Engineer: The target is head decoration protein: MTYVEELQGVHYDELIGGTAVTPIIKNVTLSGVTKDTDLARGTLLALAPTTGKYSVLVKPTGTANDTMIAKAVLAKAVHQDGSGDLVVPVYIAGMFNREKLIVPAEDTVEVHEEELRDVGIYLTSVKA

The starting design is a 74-residue minibinder: QSIEEIIANLTDMYMRLFKQYLEALAELIKFRKESGDYSGDAKEDIAITNVMEAIADIMGQVYRQIMGYVAMLQ

The two are predicted to dock like this:
Amino acid sequence: MTYVEELQGVHYDELIGGTAVTPIIKNVTLSGVTKDTDLARGTLLALAPTTGKYSVLVKPTGTANDTMIAKAVLAKAVHQDGSGDLVVPVYIAGMFNREKLIVPAEDTVEVHEEELRDVGIYLTSVKA
Amino acid sequence: QSIEEIIANLTDMYMRLFKQYLEALAELIKFRKESGDYSGDAKEDIAITNVMEAIADIMGQVYRQIMGYVAMLQ
């Protein structure tokens, strides 16, 4: 028997997956988001080290580049009204349930697990 | 891991998040004082409050977990 079931009426988005690593949240510059795009909490983001800007993760292909390497998790949903850079809160560390992370089409979160672990982002599972 | 130990770990996480929240609040106060802009409409003001809201959301989730485990001790 788990007492978590006795918390009826409490709803979690279930993105946070554990307590061993405390989430670290900071604002970052997010570039390359086109007008009228909505990004959900849990979207995986890449980092361009030369500019220090983040972008939405792109599925890995044979010609690897920085946009294909996950480095952060979007902490709050965002809507792009224009075409310029956005300043958004992201998690740069923590434990997150793999089922609630958002990857590009035809990608999987498992492809990115090691690179996320390298920066202090650890994957857990919602399933017990 | 005992229920008491789980509660202690969650409480530590809550307090570390609260420290981050207070740091963001200090940044907000500093921005408003230095800019003279208390409207809340400046881009930097919104960016800082977005971080504060993201932290508060996690703190709420952690708090509800703590209260659930505390109920198990009663």

Where do they meet?

Analyst: Binder helix 1 lies along the target loop carrying Thr19, Thr22 and Pro23. Helix 2 covers target strand residues Ile25, Asn27, Val87, Pro89 and Tyr91, with salt bridges to Arg41 and Lys76. All structures and binding changes here are computational predictions, not observations.

Engineer: Take each mutant against the parent sequence, meaning the best design so far. Is L10A+Q20A bad news for binding?

Analyst: Yes, the prediction is very bad news. In helix 1, Leu10 rests on target Thr19, and Gln20 hydrogen-bonds to the backbone of target Pro23 and Ile25. Alanine offers less surface and no side-chain hydrogen bonds. The mutant has no reliable pose, and neither substitution can be blamed alone.

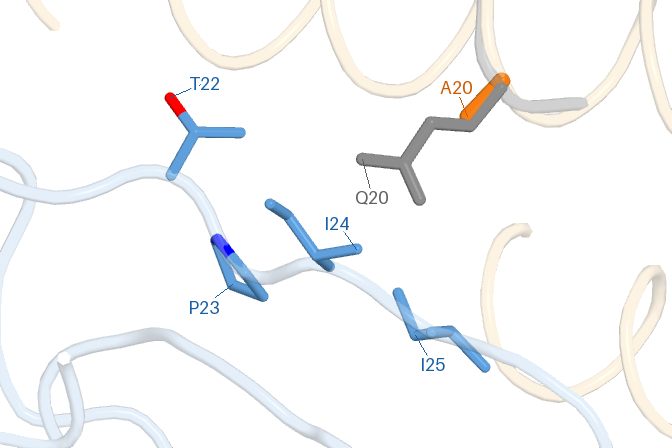
Q20A is overlaid on the parent pose, old side chain gray and new orange, with target Thr22, Pro23, Ile24 and Ile25 in blue. Here and below, any dashes link polar atoms that lie close in one sampled model; only those that persist from model to model count as bonds in the text.

Engineer: Is N50G+I58M deleterious to binding?

Analyst: Yes, severely, as modelled. In helix 2, Asn50 hydrogen-bonds to target Lys76, while Ile58 nestles among target Ile16, Pro23, Ile25 and Tyr91. Glycine may loosen the helix and methionine may fit poorly, but the mutant's placement is too uncertain to tell.

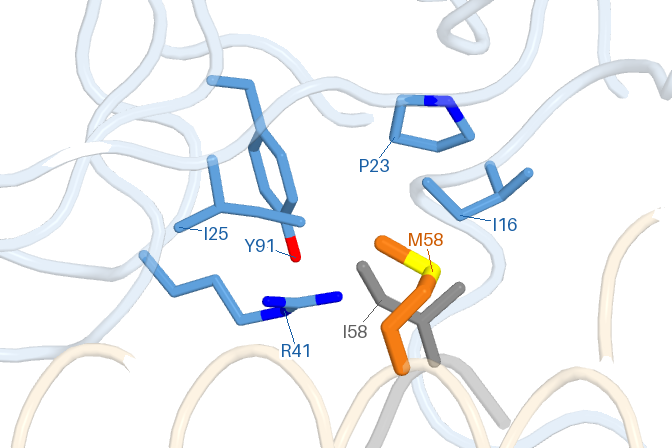
I58M is shown with target Ile16, Pro23, Ile25, Arg41 and Tyr91.

Engineer: Sort E53L+Q61M into a bin: stronger binder, weaker binder, or no change.

Analyst: A far weaker predicted binder. In helix 2, Glu53 pairs with target Lys76 and Gln61 touches target Tyr12. Leucine cannot keep that salt bridge, which may contribute, though both substitutions remove polar groups. No dependable pose emerges.

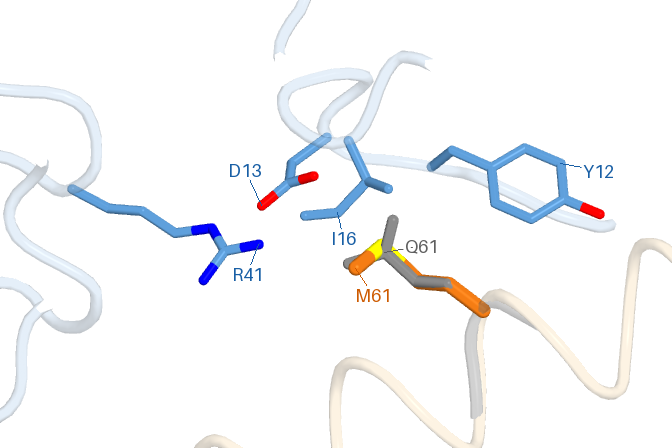
Q61M is overlaid on the parent pose beside target Tyr12, Asp13, Ile16 and Arg41.

Engineer: Indicate whether Q20M raises, lowers, or preserves binding.

Analyst: It sharply lowers predicted binding, leaving the pose unresolved. Methionine is about glutamine's size but lacks the amide that bonds to the target backbone at Pro23 and Ile25. This single substitution suggests those bonds anchor helix 1.

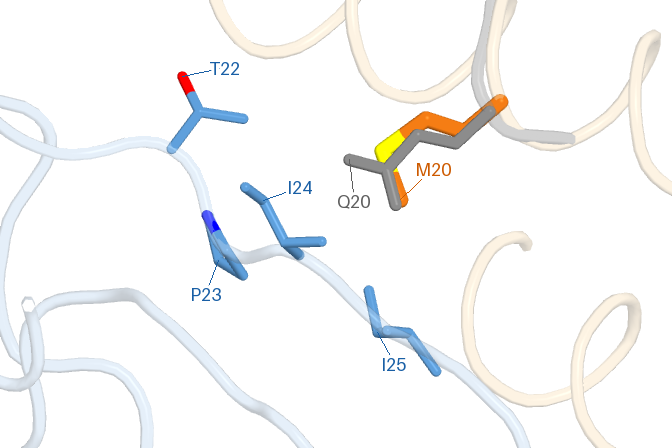
Q20M is overlaid on the parent pose beside target Thr22, Pro23, Ile24 and Ile25.

Engineer: Is L10P+R16N bad news?

Analyst: Yes, very bad for computed binding. Binder Leu10 and Arg16 lie against target Thr19 and Thr22, respectively, whereas the mutant cannot be placed reliably. Proline may disrupt helix 1 and asparagine has less reach, but their effects are not separated.

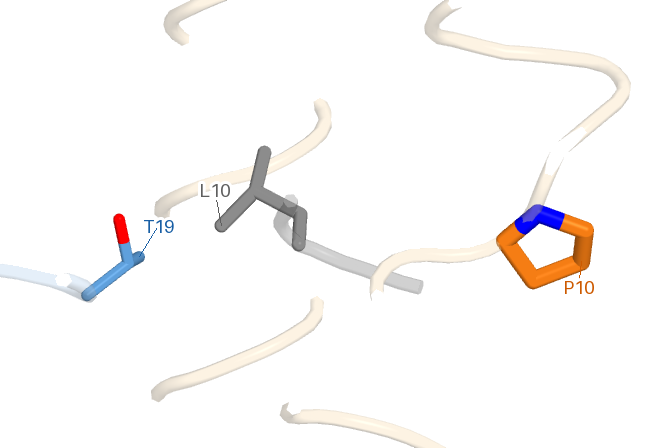
L10P is overlaid on the parent pose beside target Thr19.

Engineer: Is V51L deleterious?

Analyst: No, it is predicted to be highly advantageous. Val51 in helix 2 contacts target Ile25, Asn27 and Pro89. Leucine touches Ile25, Lys26 and Asn27, while binder Ala54 picks up Pro89. The longer hydrophobic side chain probably fits this strand better. This mutant becomes the parent sequence.

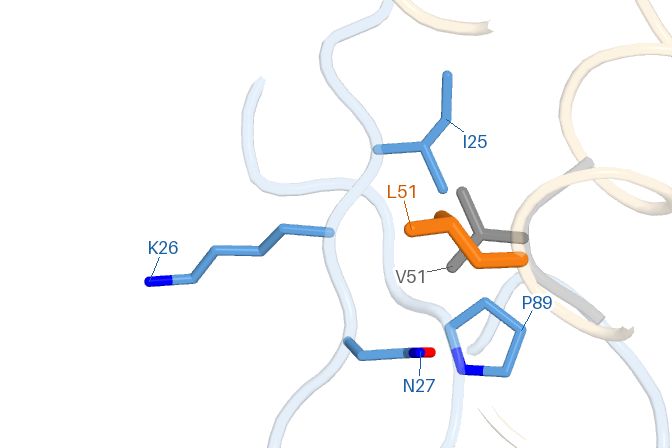
V51L is shown with target Ile25, Lys26, Asn27 and Pro89.

Engineer: Which bin takes A54W: stronger, weaker, or no change?

Analyst: Much weaker, by prediction. Ala54 in helix 2 sits against target Pro89. Tryptophan instead reaches target Ile25, Arg41, Ala75 and Lys76, the binder shifts, and its Glu53 loses the salt bridge to Lys76. The ring seems too bulky for this close approach.

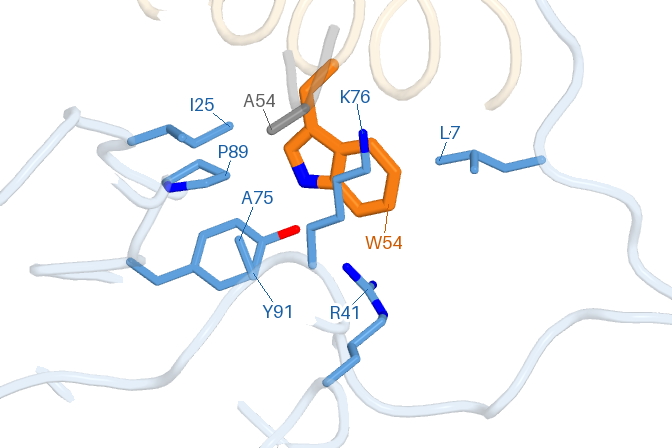
A54W is shown with target Leu7, Ile25, Arg41, Ala75, Lys76, Pro89 and Tyr91.

Engineer: Does L17A raise, lower, or preserve binding?

Analyst: It lowers modelled binding greatly. Leu17 in helix 1 leans on target Thr22, but alanine holds no lasting contact. The pose moves, and binder Arg16 also loses Thr22, although Ala54 gains target Ile25. Leucine's bulk apparently helps seat this helix.

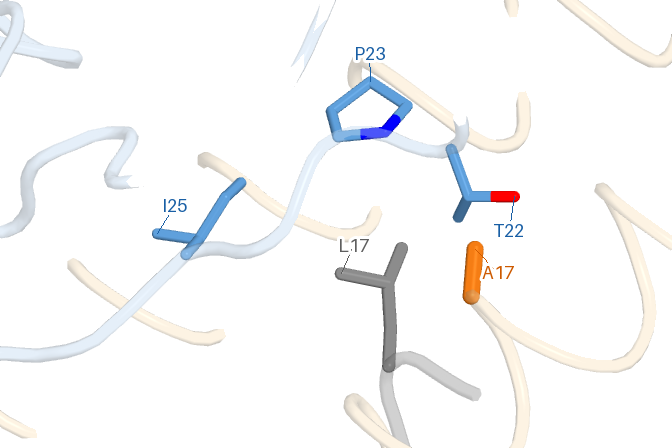
L17A is shown with target Thr22, Pro23 and Ile25.

Engineer: Is I55E+D57N bad news?

Analyst: Yes, very bad in the prediction. In helix 2, Ile55 presses on target Ile25, which glutamate only grazes. Binder Asp57 brushes target Arg41, and asparagine brushes Arg41 and Val10. The binder shifts, and its Ile58 loses Ile25. Charge beside a hydrophobic residue is a plausible cause, but it is not isolated.

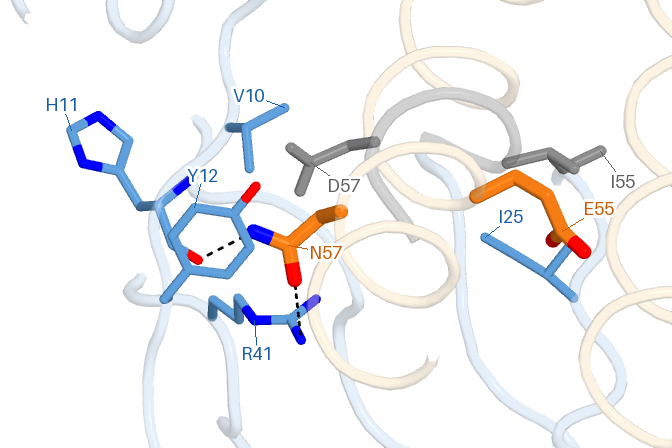
I55E+D57N is shown with target Val10, His11, Tyr12, Ile25 and Arg41.

Engineer: Is L10G deleterious?

Analyst: Yes, it is predicted to be deleterious. Glycine gives up leucine's contact with target Thr19 and may make helix 1 more flexible. Binder Gln61 and Arg64 gain contact with target Tyr12, evidently without compensating.

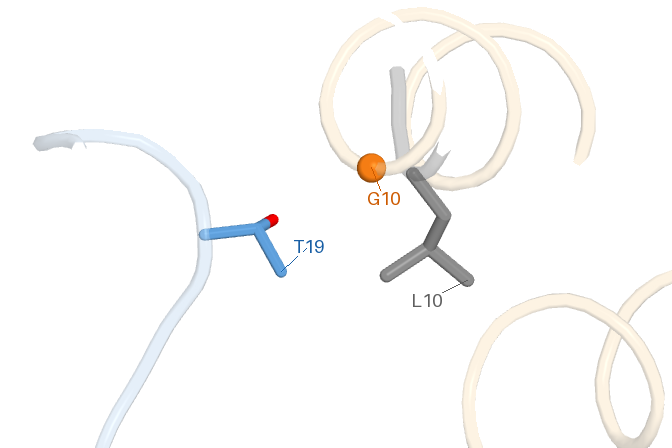
L10G is shown with target Thr19.

Engineer: Sort Q61E: stronger, weaker, or no change.

Analyst: A stronger predicted binder. In the parent sequence, Gln61 in helix 2 hydrogen-bonds to target Glu14. Glutamate instead forms a salt bridge with target Arg41 and hydrogen-bonds to the backbone of Leu15 and Ile16, which seemingly outweighs Glu14's nearby negative charge. Binder Ala54 gains target Ala75, binder Tyr69 and Met72 reach target Val10, and binder Ile58 loses target Ile25. Q61E is carried forward.

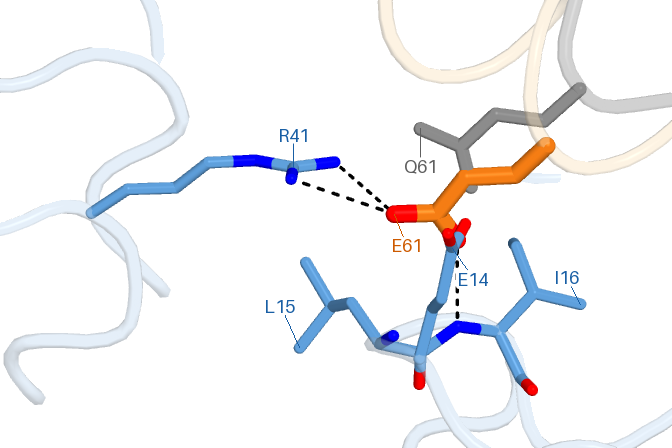
Q61E is shown with target Glu14, Leu15, Ile16 and Arg41.

Engineer: Indicate whether A47Q raises, lowers, or preserves binding.

Analyst: It roughly preserves computed binding. Either residue at this helix 2 position touches target Val87 and bonds to target Asn27 through its own backbone, which may explain the tolerance. Binder Met72 loses target Val10. The parent sequence stays.

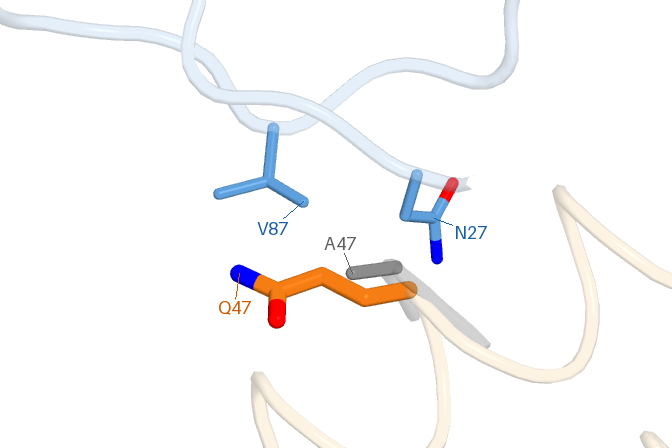
A47Q is shown with target Asn27 and Val87.

Engineer: Is N9D+I58T bad news?

Analyst: No, it is good news for predicted binding. In helix 1, Asp9 settles against target Thr19, which asparagine only skims. In helix 2, Thr58 keeps isoleucine's contacts with target Ile16 and Tyr91, adds Pro23, and hydrogen-bonds to Tyr91. Binder Gln65 gains a bond to the target's Ile16 backbone, while binder Met13 and Met72 lose target Thr22 and Val10, respectively. Threonine's methyl and hydroxyl may suit this partly polar pocket, but neither substitution earns sole credit. Both enter the parent sequence.

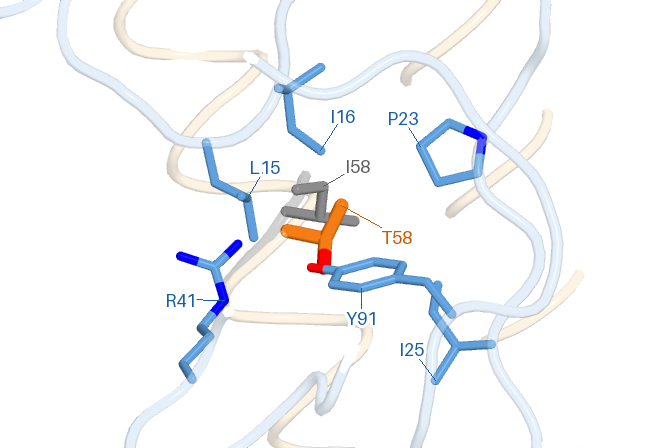
I58T is shown with target Leu15, Ile16, Pro23, Ile25, Arg41 and Tyr91.

Engineer: Is R64Y deleterious?

Analyst: No, it is about neutral as modelled, and is not kept. Arg64 in helix 2 forms a salt bridge with target Glu14, whereas tyrosine finds no steady partner. Binder Met13 regains target Thr22. That bridge appears dispensable.

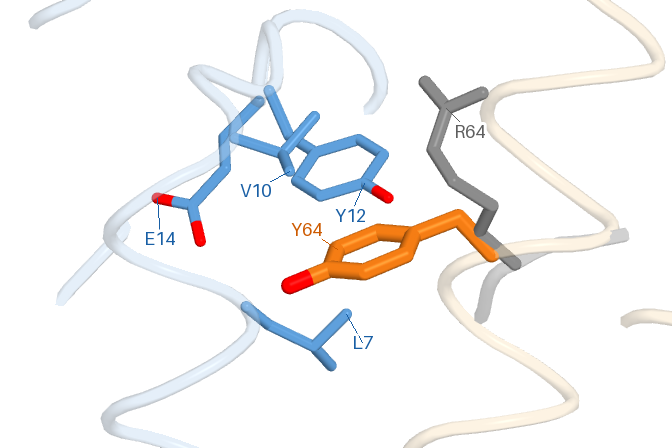
R64Y is shown with target Leu7, Val10, Tyr12 and Glu14.

Engineer: Where does M13L+R64Y fall: stronger, weaker, or no change?

Analyst: Essentially no predicted change. Met13 in helix 1 touches target Ile16, Thr19 and Pro23, while leucine touches Thr19 and Thr22. Binder position 64 trades its salt bridge for contact with target Tyr12. Binder Arg16 switches from packing to hydrogen bonds with target Thr22 and the Thr19 backbone, and binder Glu61 is no longer close to target Glu14's charge. Gains and losses may cancel, and neither substitution is kept.

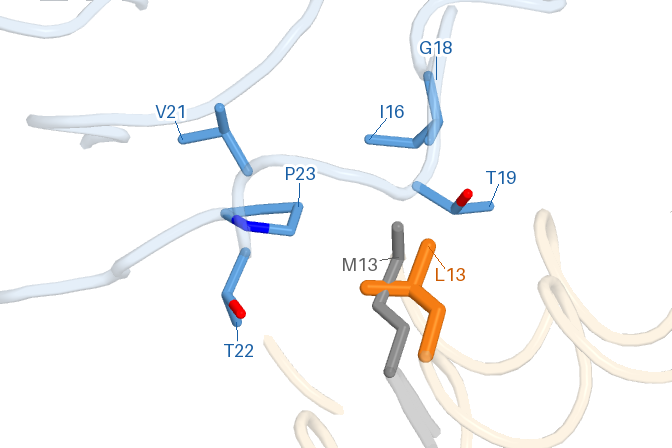
M13L is shown with target Ile16, Gly18, Thr19, Val21, Thr22 and Pro23.

Engineer: Does N50S raise, lower, or preserve binding?

Analyst: It is expected to roughly preserve it. Asn50 in helix 2 now simply rests on target Lys76, and the shorter serine scarcely reaches Lys76 or Pro89. Binder Arg64 loses its salt bridge, and Glu61's charge lies near target Asp13 instead of Glu14. Asparagine's contact seems to matter little here. The parent sequence stands.

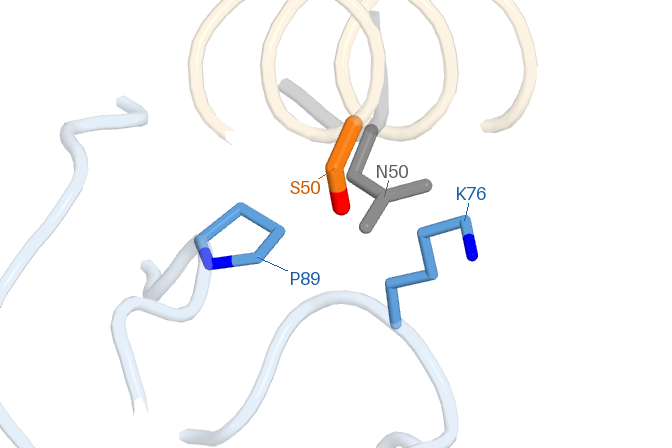
N50S is shown with target Lys76 and Pro89.

Engineer: Is R16K bad news?

Analyst: No, the prediction is neither good nor bad. Lysine, also long and positive, keeps this helix 1 contact with target Thr22, which binder Met13 now touches too. The two side chains look interchangeable, and arginine stays.

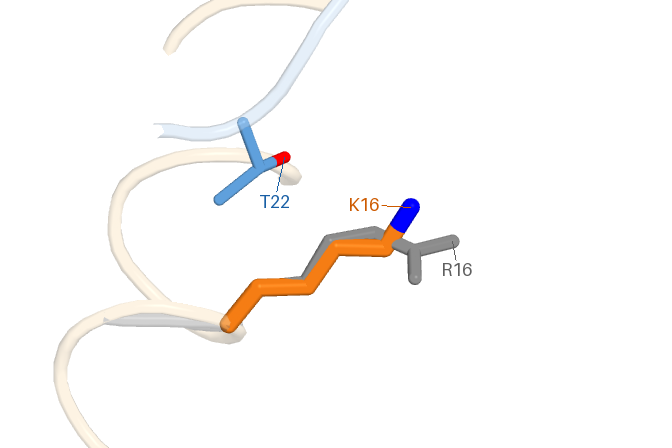
R16K is shown with target Thr22.

Engineer: Which design comes out best overall?

Analyst: The one carrying N9D+V51L+I58T+Q61E, with a confidently modelled interface and far better predicted binding than the start: QSIEEIIADLTDMYMRLFKQYLEALAELIKFRKESGDYSGDAKEDIAITNLMEAIADTMGEVYRQIMGYVAMLQ

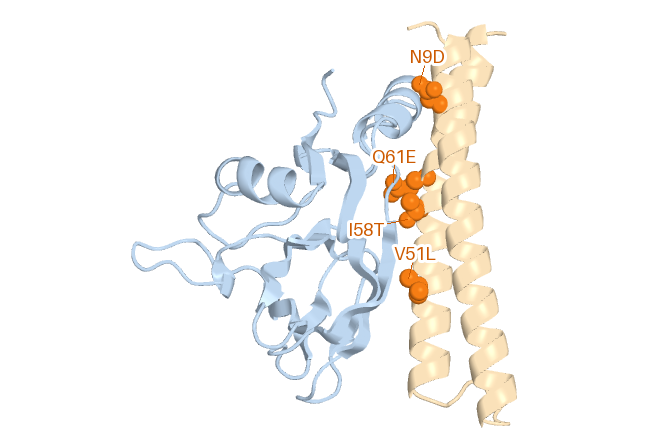
The whole final complex shows the target in pale blue and the binder in pale orange, with side chains that differ from the start as orange spheres.

Engineer: What does this target want from a binder?

Analyst: On helix 1, the predictions favor the Gln20 amide for bonding to the target backbone, and leucines at 10 and 17 against the target's loop threonines. On helix 2, they favor Leu51 along the target strand, a small residue at 54, and glutamate at 61 facing target Arg41. Thr58 beside target Tyr91 is favored together with binder Asp9. Hydrophobic Ile55 and acidic Glu53 in the binder look worth keeping, though that evidence comes from paired substitutions.

Binder positions 13, 16, 47, 50 and 64 tolerate some change. The predictions argue against bulk at 54, trimming the helix 1 leucines and removing the amide at 20, and, less certainly, against charge at 55 or glycine and proline within the contacting helices.